Student: The target is a PAS domain-containing protein from the bacterium Oceanibaculum, and this may be only one domain of it. PAS domains are widespread sensing and signalling modules. The two starting sequences are below.
Target: MTGLPTDGQVIDPEPSLLAPALQPLLAYWKSRGSDERLPARADIDPLDIPRLLPFLYLVDVERQSGGTAPYRFRYRLVGTGIVERNGGDPTGHYLDDFENRPFHETIVADYTRCAMEKLPVAASRRFMDSSGRHWPYQRLVLPLSENGLDVNMLLGGNAFGDKPEPRGRRGR
Starting nanobody: QVQLQESGGGLVQAGGSLRLSCVASGRTISTDAVVWFRQAPGKERKFVAAILGSSTDYAESVKGRFTISRDNAKNTVHLQMNSLKPEDTAVYYCHSVDAYTAEDYWGKGTQVTVSS

Co-folded model of the target and the binder:
């Protein structure tokens, strides 16, 4: 008996394990902080890495007291490569607004882990395009902090695969 | 063959206005991330303005004076430059990044000279 399909896996955020497009993003983020202090939003200028702009996003992290989740996430800036593949621009929306989209739970998990652990999170994931095809991609999520301690924003980057995953066929 | 061509540069008095255009041929740039940079003589290239999806961003030195926009019918990105200052004198380059392949393209630049 086989289990349900999974949405990929978390990977170690090591330069050699990241897609080539994400390696400079991790290096840039590291250069803006230290082992002792997370970068602030003001330390990050996405235009220092202009070739990555279509694949970057910024997410506000709002802490919640009570309820079922410790955080809410709101998209502040989303690159055109993500908008085109998403089939819409989520800028200004909360991640909650997309709770019925495929793979929503793994996005919530990756952002939550990044905010809570205050460390980079990398994962191999999937997205569904407007025609219903699934595509592989890597996600790198990086914590930012105004006070050096509490995460208040995430800097994300996606590296998209070149080919869609095969569609399912009749069972065998 | 893909080409980006900037135009609209020239000589202008301080306080004046210019409108730069970056037109693409050989491909459509309507979904690209497009950035204007500028380079003054003997200086490094510096960011001016970017347009990404529904988002725009500006260097602090040009906020409120410059506006970036897209005209997809003409396959063109514009930079409206108002209240020009001598320190805006530079060669202005457009840079476009394909949203799917991450291939990038540079224009050859257009000179802007602001006299006092």
């Amino acid at each position: 008996m086989t289990g349900l399909p999974t949405d990929g896996q978390v990977i170690d955020p090591e330069p050699s394990l990241l897609a080539p497009a994400l390696q400079p993003l991790l290096a840039y983020w590291k250069s803006r902080g230290s082992d002792e202090r997370l970068p602030a939003r003001a330390d990050i200028d996405p235009l220092d890495i202009p070739r990555l702009l279509p694949f970057l996003y910024l997410v506000d992290v709002e802490r919640q007291s009570g309820g079922t989740a410790p955080y809410r996430f709101r998209y502040r800036l989303v690159g055109t490569g993500i908008v085109e593949r998403n089939g819409g621009d989520p800028t200004g929306h909360y991640l909650d607004d997309f709770e019925n989209r495929p793979f929503h739970e793994t996005i919530v998990a990756d952002y939550t882990r990044c905010a809570m652990e205050k460390l980079p999170v990398a994962a191999s994931r999937r997205f569904m395009d407007s025609s219903g095809r699934h595509w592989p991609y890597q996600r790198l999520v990086l914590p930012l902090s105004e006070n050096g301690l509490d995460v208040n924003m995430l800097l994300g980057g996606n590296a998209f695969g070149d080919k869609p995953e095969p569609r399912g066929r009749r069972g065998r | 063959q893909v080409q980006l061509q900037e135009s609209g540069g020239g000589l202008v008095q301080a306080g004046g206005s210019l409108r730069l255009s970056c037109v693409a041929s050989g491909r459509t740039i309507s979904t690209d991330a497009v950035v204007w940079f500028r380079q003054a003589p003997g200086k490094e290239r510096k960011f001016v303005a970017a347009i990404l999806g529904s988002s725009t961003d500006y260097a602090e030195s040009v906020k409120g004076r410059f506006t970036i926009s897209r005209d997809n019918a003409k396959n063109t990105v514009h930079l409206q430059m108002n209240s020009l200052k001598p320190e805006d004198t530079a060669v202005y380059y457009c840079h476009s990044v394909d949203a799917y392949t991450a291939e990038d393209y540079w224009g050859k630049g257009t000179q802007v000279t602001v006299s006092s």
Where does the nanobody sit?

Tutor: Both chains are numbered sequentially from their first residue. On the target, the site combines helix residues such as L47, P50, R51, E84 and R85 with the strand residue L77 and loop residues such as P54, F55 and D89. That makes a greasy patch edged by charges. On the binder, CDR1 reaches T80, E84 and P54, CDR2 covers L47, L53, L77 and D89, and CDR3 runs along P50, R51, E84 and R85. The structures and the binding effects discussed here all come from models, so experiments could disagree.

Student: Start with S54E in CDR2. What does S54 do?

Tutor: The binder's S54 hydrogen-bonds to the target's D89 through both its backbone and its side chain. S54E is a poorer predicted binder, so the baseline stays. The model gives no trustworthy placement for E54. A likely reason is charge, since glutamate brings a negative group towards the acidic D89.

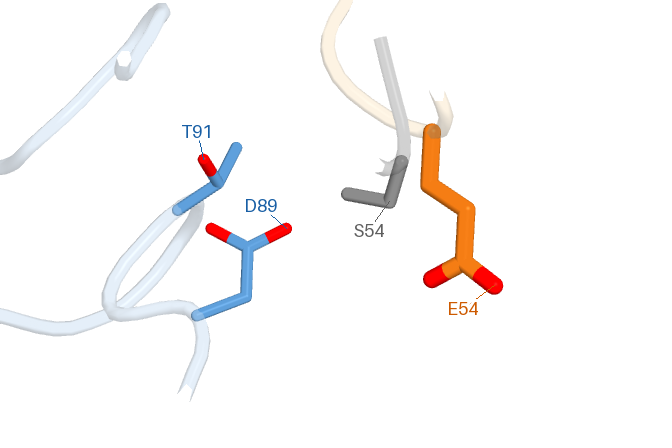
S54E in close-up, with the old side chain in gray, the new one in orange and target residues D89 and T91 in blue. In every panel, a dashed line is a polar contact in that particular model; only those that persist from model to model count as bonds in the text.

Student: Next is a pair, T31G in CDR1 with Y100R in CDR3. T31 makes a backbone hydrogen bond to the target's T80 and rests against E84. Y100 hydrogen-bonds to E84, lies against E84 and R85, and makes a backbone hydrogen bond to R85.

Tutor: Together they are expected to hurt. Neither new residue is placed reliably, so there are no new contacts to read. Arginine near the target's R85 may be repelled, but this design cannot say which change matters.

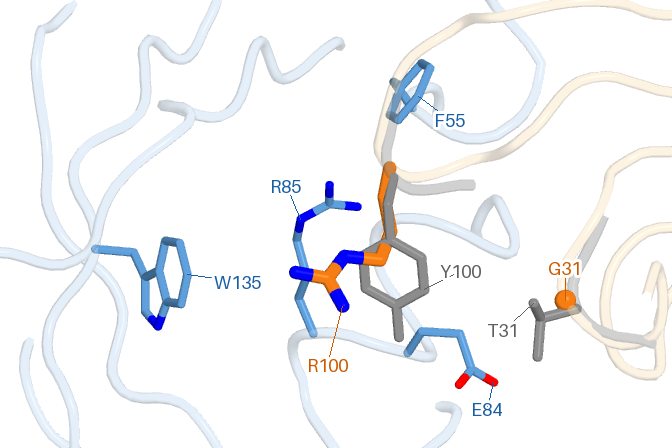
T31G and Y100R, laid onto the earlier design's pose, near target residues E84 and R85.

Student: Then what about Y100R alone, against the same baseline, with the same Y100 contacts at stake?

Tutor: It is also a poorer predicted binder, so this change is enough to hurt without T31G. The placement of R100 is again uncertain. The swap gives up an aromatic ring and puts a positive charge near R85, which may outweigh any attraction to E84.

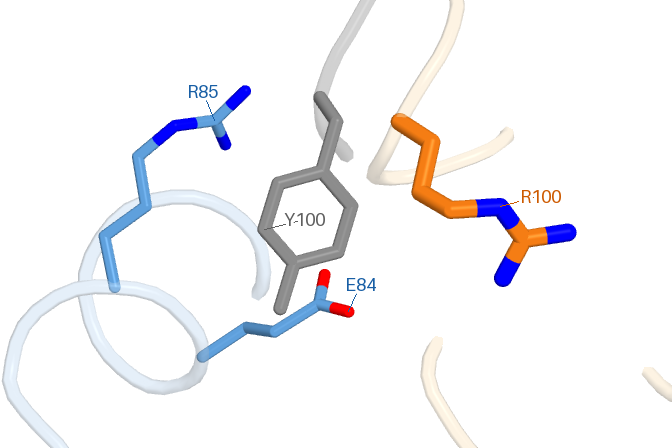
Y100R beside target residues E84 and R85.

Student: Now S55G, in CDR2. S55 has only light contact with the target's L77, V78 and T91.

Tutor: This design is a far better predicted binder, and S55G is carried forward in the new baseline. G55 still makes only light contact, now with L77, D89 and T91. Contacts that slight don't explain so large a gain. Perhaps the smaller residue relieves crowding.

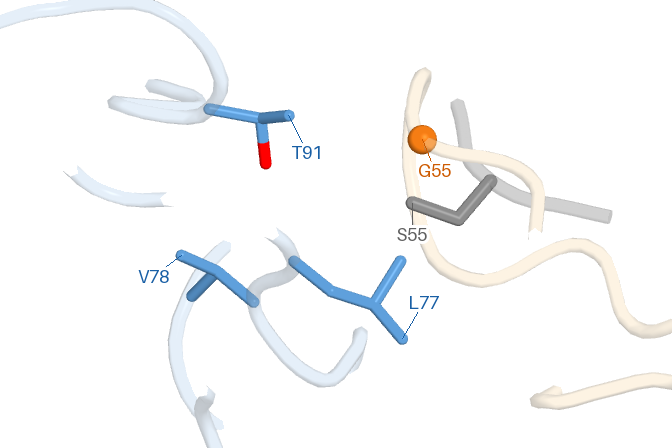
S55G near target residues L77, V78 and T91.

Student: Next, D32N and A33P together in CDR1. What do the old residues do?

Tutor: D32 just grazes the target's T80. A33 sits against L53 and P54 and makes a backbone hydrogen bond to T80. The pair is expected to hurt badly. Neither new residue has a dependable position. Proline's rigidity may not suit this loop, though the two changes can't be separated.

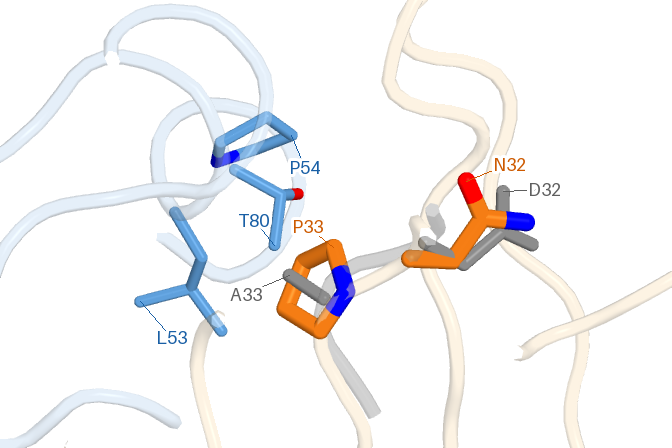
D32N and A33P near target residues L53, P54 and T80.

Student: L52A trims a CDR2 leucine that lies against the target's L53, L77 and G79.

Tutor: It is a much poorer predicted binder. A52 keeps only its contact with L77. Alanine is probably too small to cover the greasy surface that leucine covers.

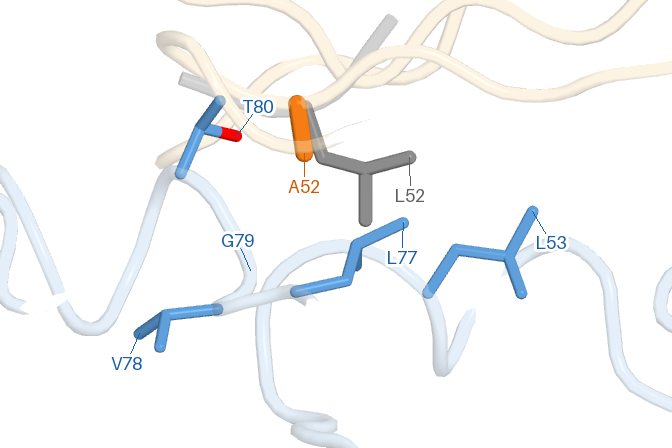
L52A near target residues L53, L77 and G79.

Student: Would a milder trim do? This design has L52V, plus Y100K in CDR3. L52 has the contacts you just described, and Y100 hydrogen-bonds to E84 and lies against E84 and R85.

Tutor: The combination is expected to hurt a great deal. Neither V52 nor K100 is confidently placed. Lysine, like arginine, brings positive charge near the target's R85, but the valine may contribute too.

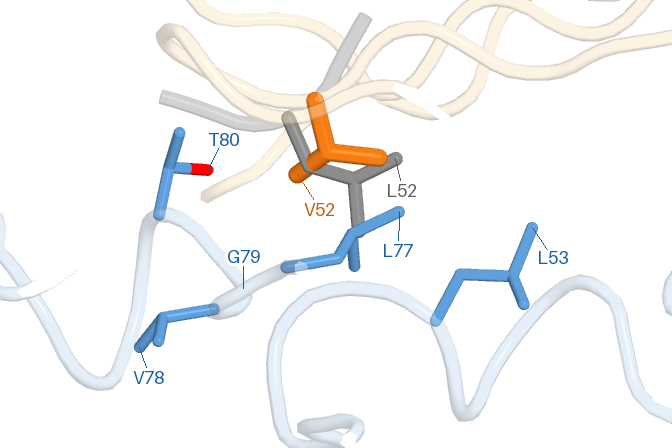
The L52V part of the paired design, near target residues L53, L77 and G79.

Student: E103M is in CDR3, where E103 lightly touches the target's R51.

Tutor: That makes a poorer predicted binder. M103 touches R51 just as lightly, while L52 loses its contact with G79. Methionine has no negative charge to offer the positive R51, which may be the cost.

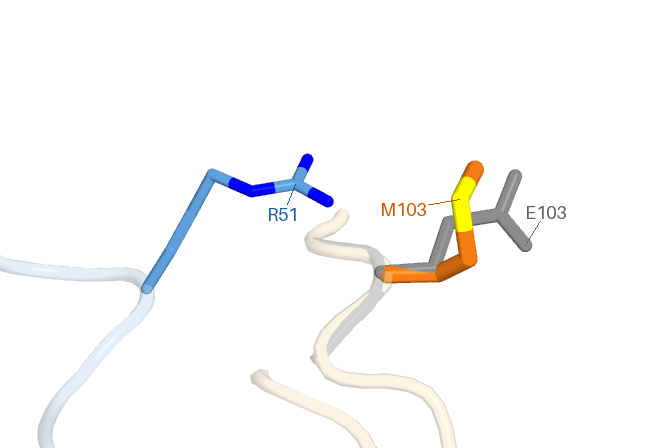
E103M beside target residue R51.

Student: T31L comes next. T31 still has its backbone hydrogen bond to T80 and its contact with E84.

Tutor: The change is expected to hurt, even though L31 keeps both of those contacts. The contact list therefore doesn't account for the drop. One possibility is that a greasy side chain is a poor neighbour for the charged E84.

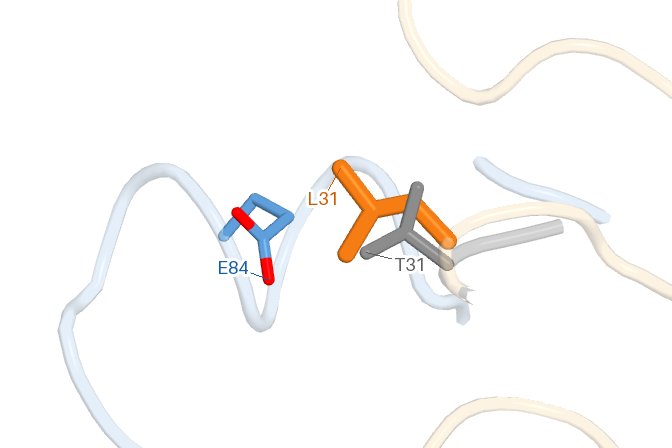
T31L beside target residue E84.

Student: D104S, in CDR3, replaces an aspartate that sits against the target's R51.

Tutor: Predicted binding gets much poorer. The model can't settle where S104 goes. Serine is polar but uncharged, so the likely loss is the attraction between opposite charges at R51.

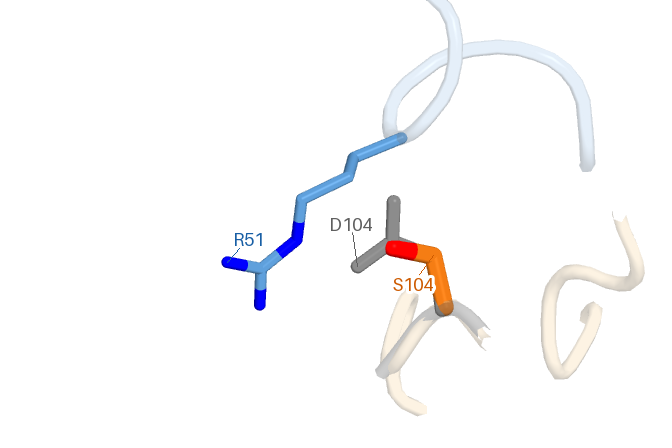
D104S, laid onto the earlier design's pose, beside target residue R51.

Student: V97L adds a little bulk in CDR3. V97 nestles against the target's R51 and P54.

Tutor: It is a far poorer predicted binder, and the position of L97 is unreliable. Both residues are greasy, so size is the likelier problem, with leucine perhaps too large for the space.

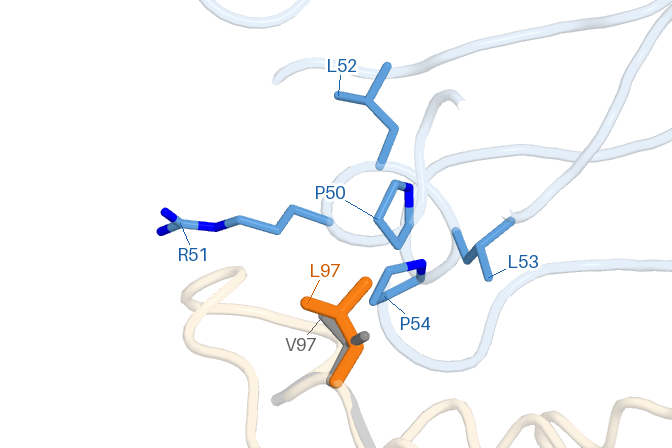
V97L, laid onto the earlier design's pose, near target residues P50, R51 and P54.

Student: L52F goes larger at the CDR2 leucine, which touches L53, L77 and G79.

Tutor: This change is expected to hurt severely. F52 touches the same three target residues, so the contacts alone don't show why. The ring's extra bulk may fit badly.

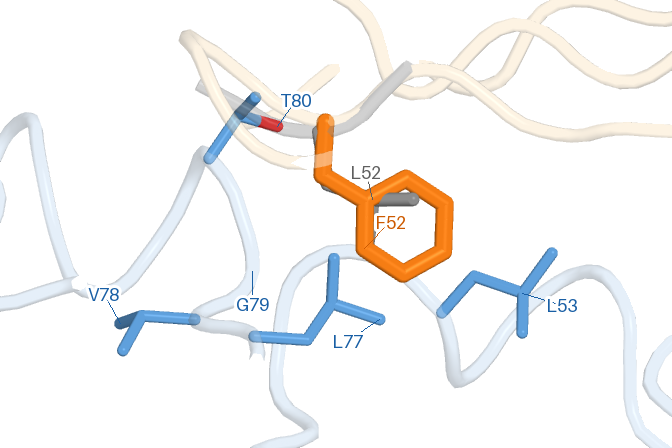
L52F near target residues L53, L77 and G79.

Student: A33V is in CDR1. A33 touches the target's L53 and P54 and has a backbone hydrogen bond to T80.

Tutor: The design is a better predicted binder, so A33V joins S55G in the baseline. V33 keeps L53 and P54 but loses the hydrogen bond. Elsewhere, D57 gains contact with L77, while L52 loses L53. Valine's larger greasy side chain probably suits L53 and P54 better.

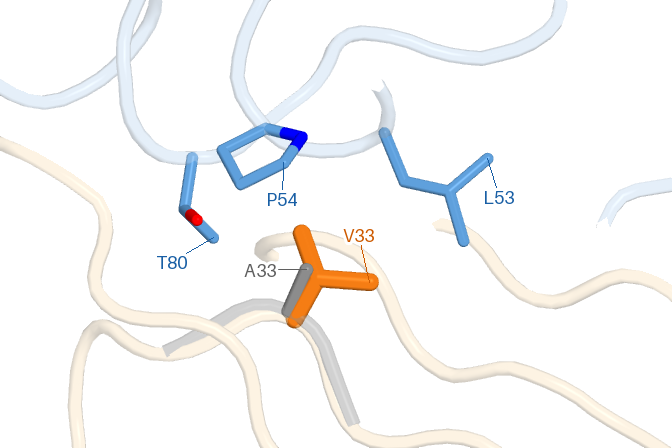
A33V near target residues L53, P54 and T80.

Student: Now two CDR3 changes, H95I and A102G. What is there beforehand?

Tutor: H95 rests on the target's P50. A102 makes a backbone hydrogen bond to R51 and sits against F55. With both changed, the design is a better predicted binder, and both carry forward. The listed contacts actually thin out: I95 brushes L47, and G102 brushes R51 and F55. V97 gains P50, while F37 loses P46. A greasy isoleucine may suit this surface better than histidine, but the pair can't be credited separately.

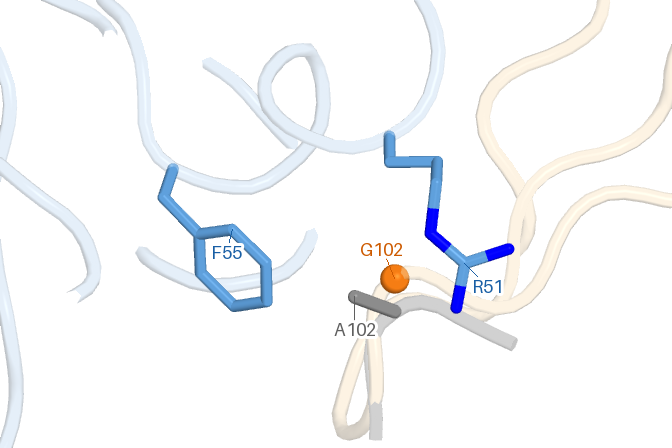
The A102G part of the paired design, near target residues R51 and F55.

Student: On that baseline, T31D and S54P are tried together. T31 holds T80 through its backbone and touches E84, and S54 makes its two kinds of hydrogen bond to D89.

Tutor: Together they give a far poorer predicted binder. D31 only grazes T80, and P54 rests on D89 and T91 without the hydrogen bonds. The whole pose shifts: the binder's R45 gains salt bridges with the target's D45 and D48, but V33 loses P54 and V97 loses R51 and P54. Aspartate near the acidic E84 is a plausible problem, though S54P may matter as much.

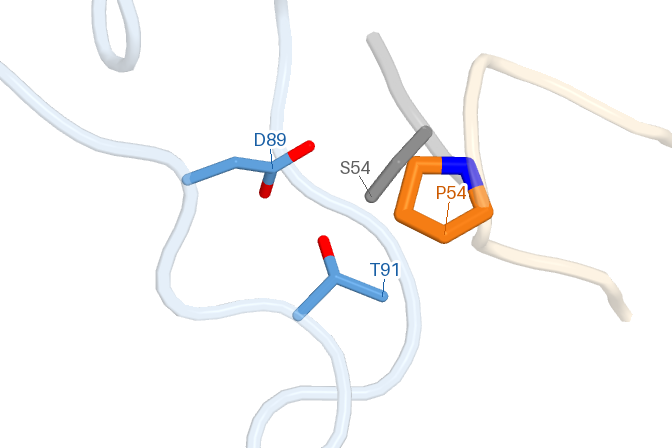
The S54P part of the paired design, near target residues D89 and T91.

Student: Next, L52V with D104E. In this baseline L52 touches G79, and D104 contacts R51 and forms a salt bridge with it.

Tutor: The pair is expected to hurt strongly. V52 keeps G79. E104 touches P50 and R51 and hydrogen-bonds to R51's backbone, but the salt bridge is no longer listed. Glutamate keeps the charge on a longer side chain, which may fit less well, and the smaller valine could also be at fault.

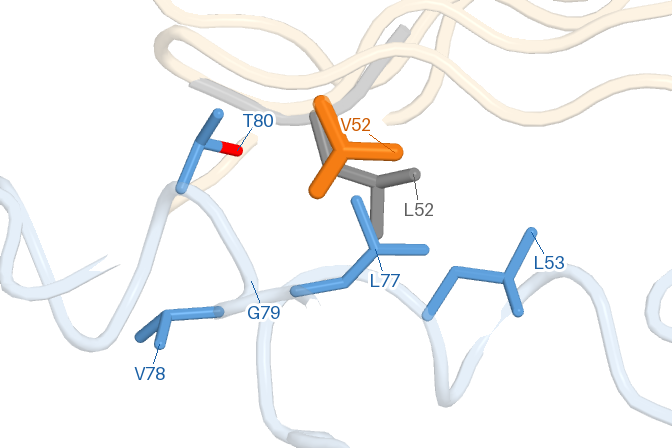
The L52V part of the paired design, near target residues L53, L77 and G79.

Student: G55S puts serine back in CDR2, where G55 lightly touches L77 and T91.

Tutor: It is a much poorer predicted binder, although S55 makes a firmer contact with L77. That agrees with the gain from S55G, and again suggests that there is little room for a side chain here.

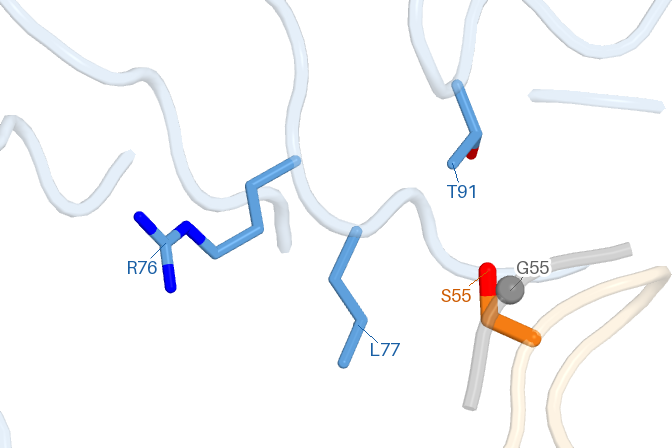
G55S near target residues L77 and T91.

Student: And T31S with V33S, both in CDR1? T31 has its usual contacts with T80 and E84, and V33 touches L53, P54 and T80.

Tutor: This design is expected to bind far more poorly. S31 keeps the old contacts and adds a hydrogen bond to E84. S33 hydrogen-bonds to T80 but loses L53 and P54. D57 also loses L77, and the binder's K63 comes near the like-charged R76 of the target. Small, polar serine probably covers the greasy L53 and P54 poorly, but the pair leaves T31S's share open.

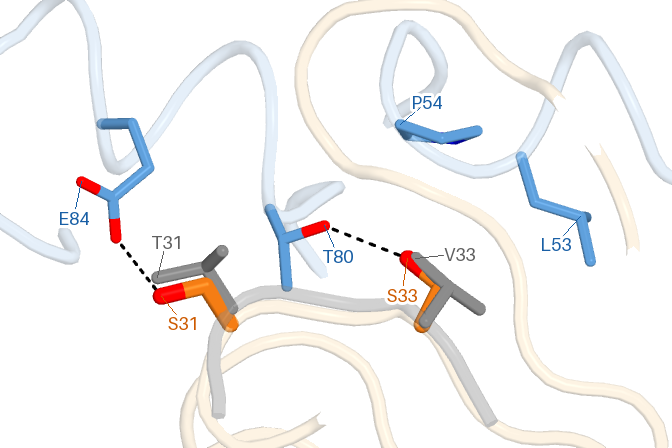
T31S and V33S near target residues L53, P54, T80 and E84.

Student: So which design comes out best overall?

Tutor: The baseline carrying S55G, A33V, H95I and A102G. It is a far better predicted binder than the starting design, and its modelled interface is confident.
Best design: QVQLQESGGGLVQAGGSLRLSCVASGRTISTDVVVWFRQAPGKERKFVAAILGSGTDYAESVKGRFTISRDNAKNTVHLQMNSLKPEDTAVYYCISVDAYTGEDYWGKGTQVTVSS

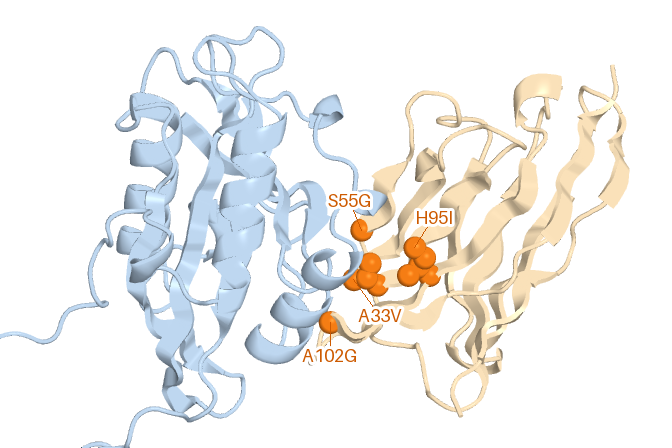
The whole final complex, with the target in pale blue, the binder in pale orange and the side chains that differ from the start as orange spheres.

Student: What does this target want from a binder?

Tutor: In CDR1, the predictions favor a mid-sized greasy residue at 33, facing L53 and P54. They favor keeping T31 beside T80 and E84: leucine hurts there by itself, while glycine, aspartate and serine were tried only alongside other changes.

In CDR2, they favor leucine at 52, since alanine and phenylalanine each hurt alone and valine appears only in losing pairs. Position 54 suits a small polar residue that can hydrogen-bond to D89, and adding negative charge there is best avoided. Position 55 favors glycine.

In CDR3, they favor valine at 97 against P50, R51 and P54, and tyrosine at 100 beside E84 and R85, where arginine hurts alone and lysine hurts in a pair. Near R51, keep negative charge: aspartate at 104, where serine hurts alone and glutamate fails only in company, and glutamate at 103. Isoleucine at 95 and glycine at 102 are favored as a pair, with their separate worth unknown.

F47, against P46 and L47, and D57, with its salt bridge to R41, also belong to the modelled interface, but neither is tested by a change. Whether any of these designs truly binds remains unknown.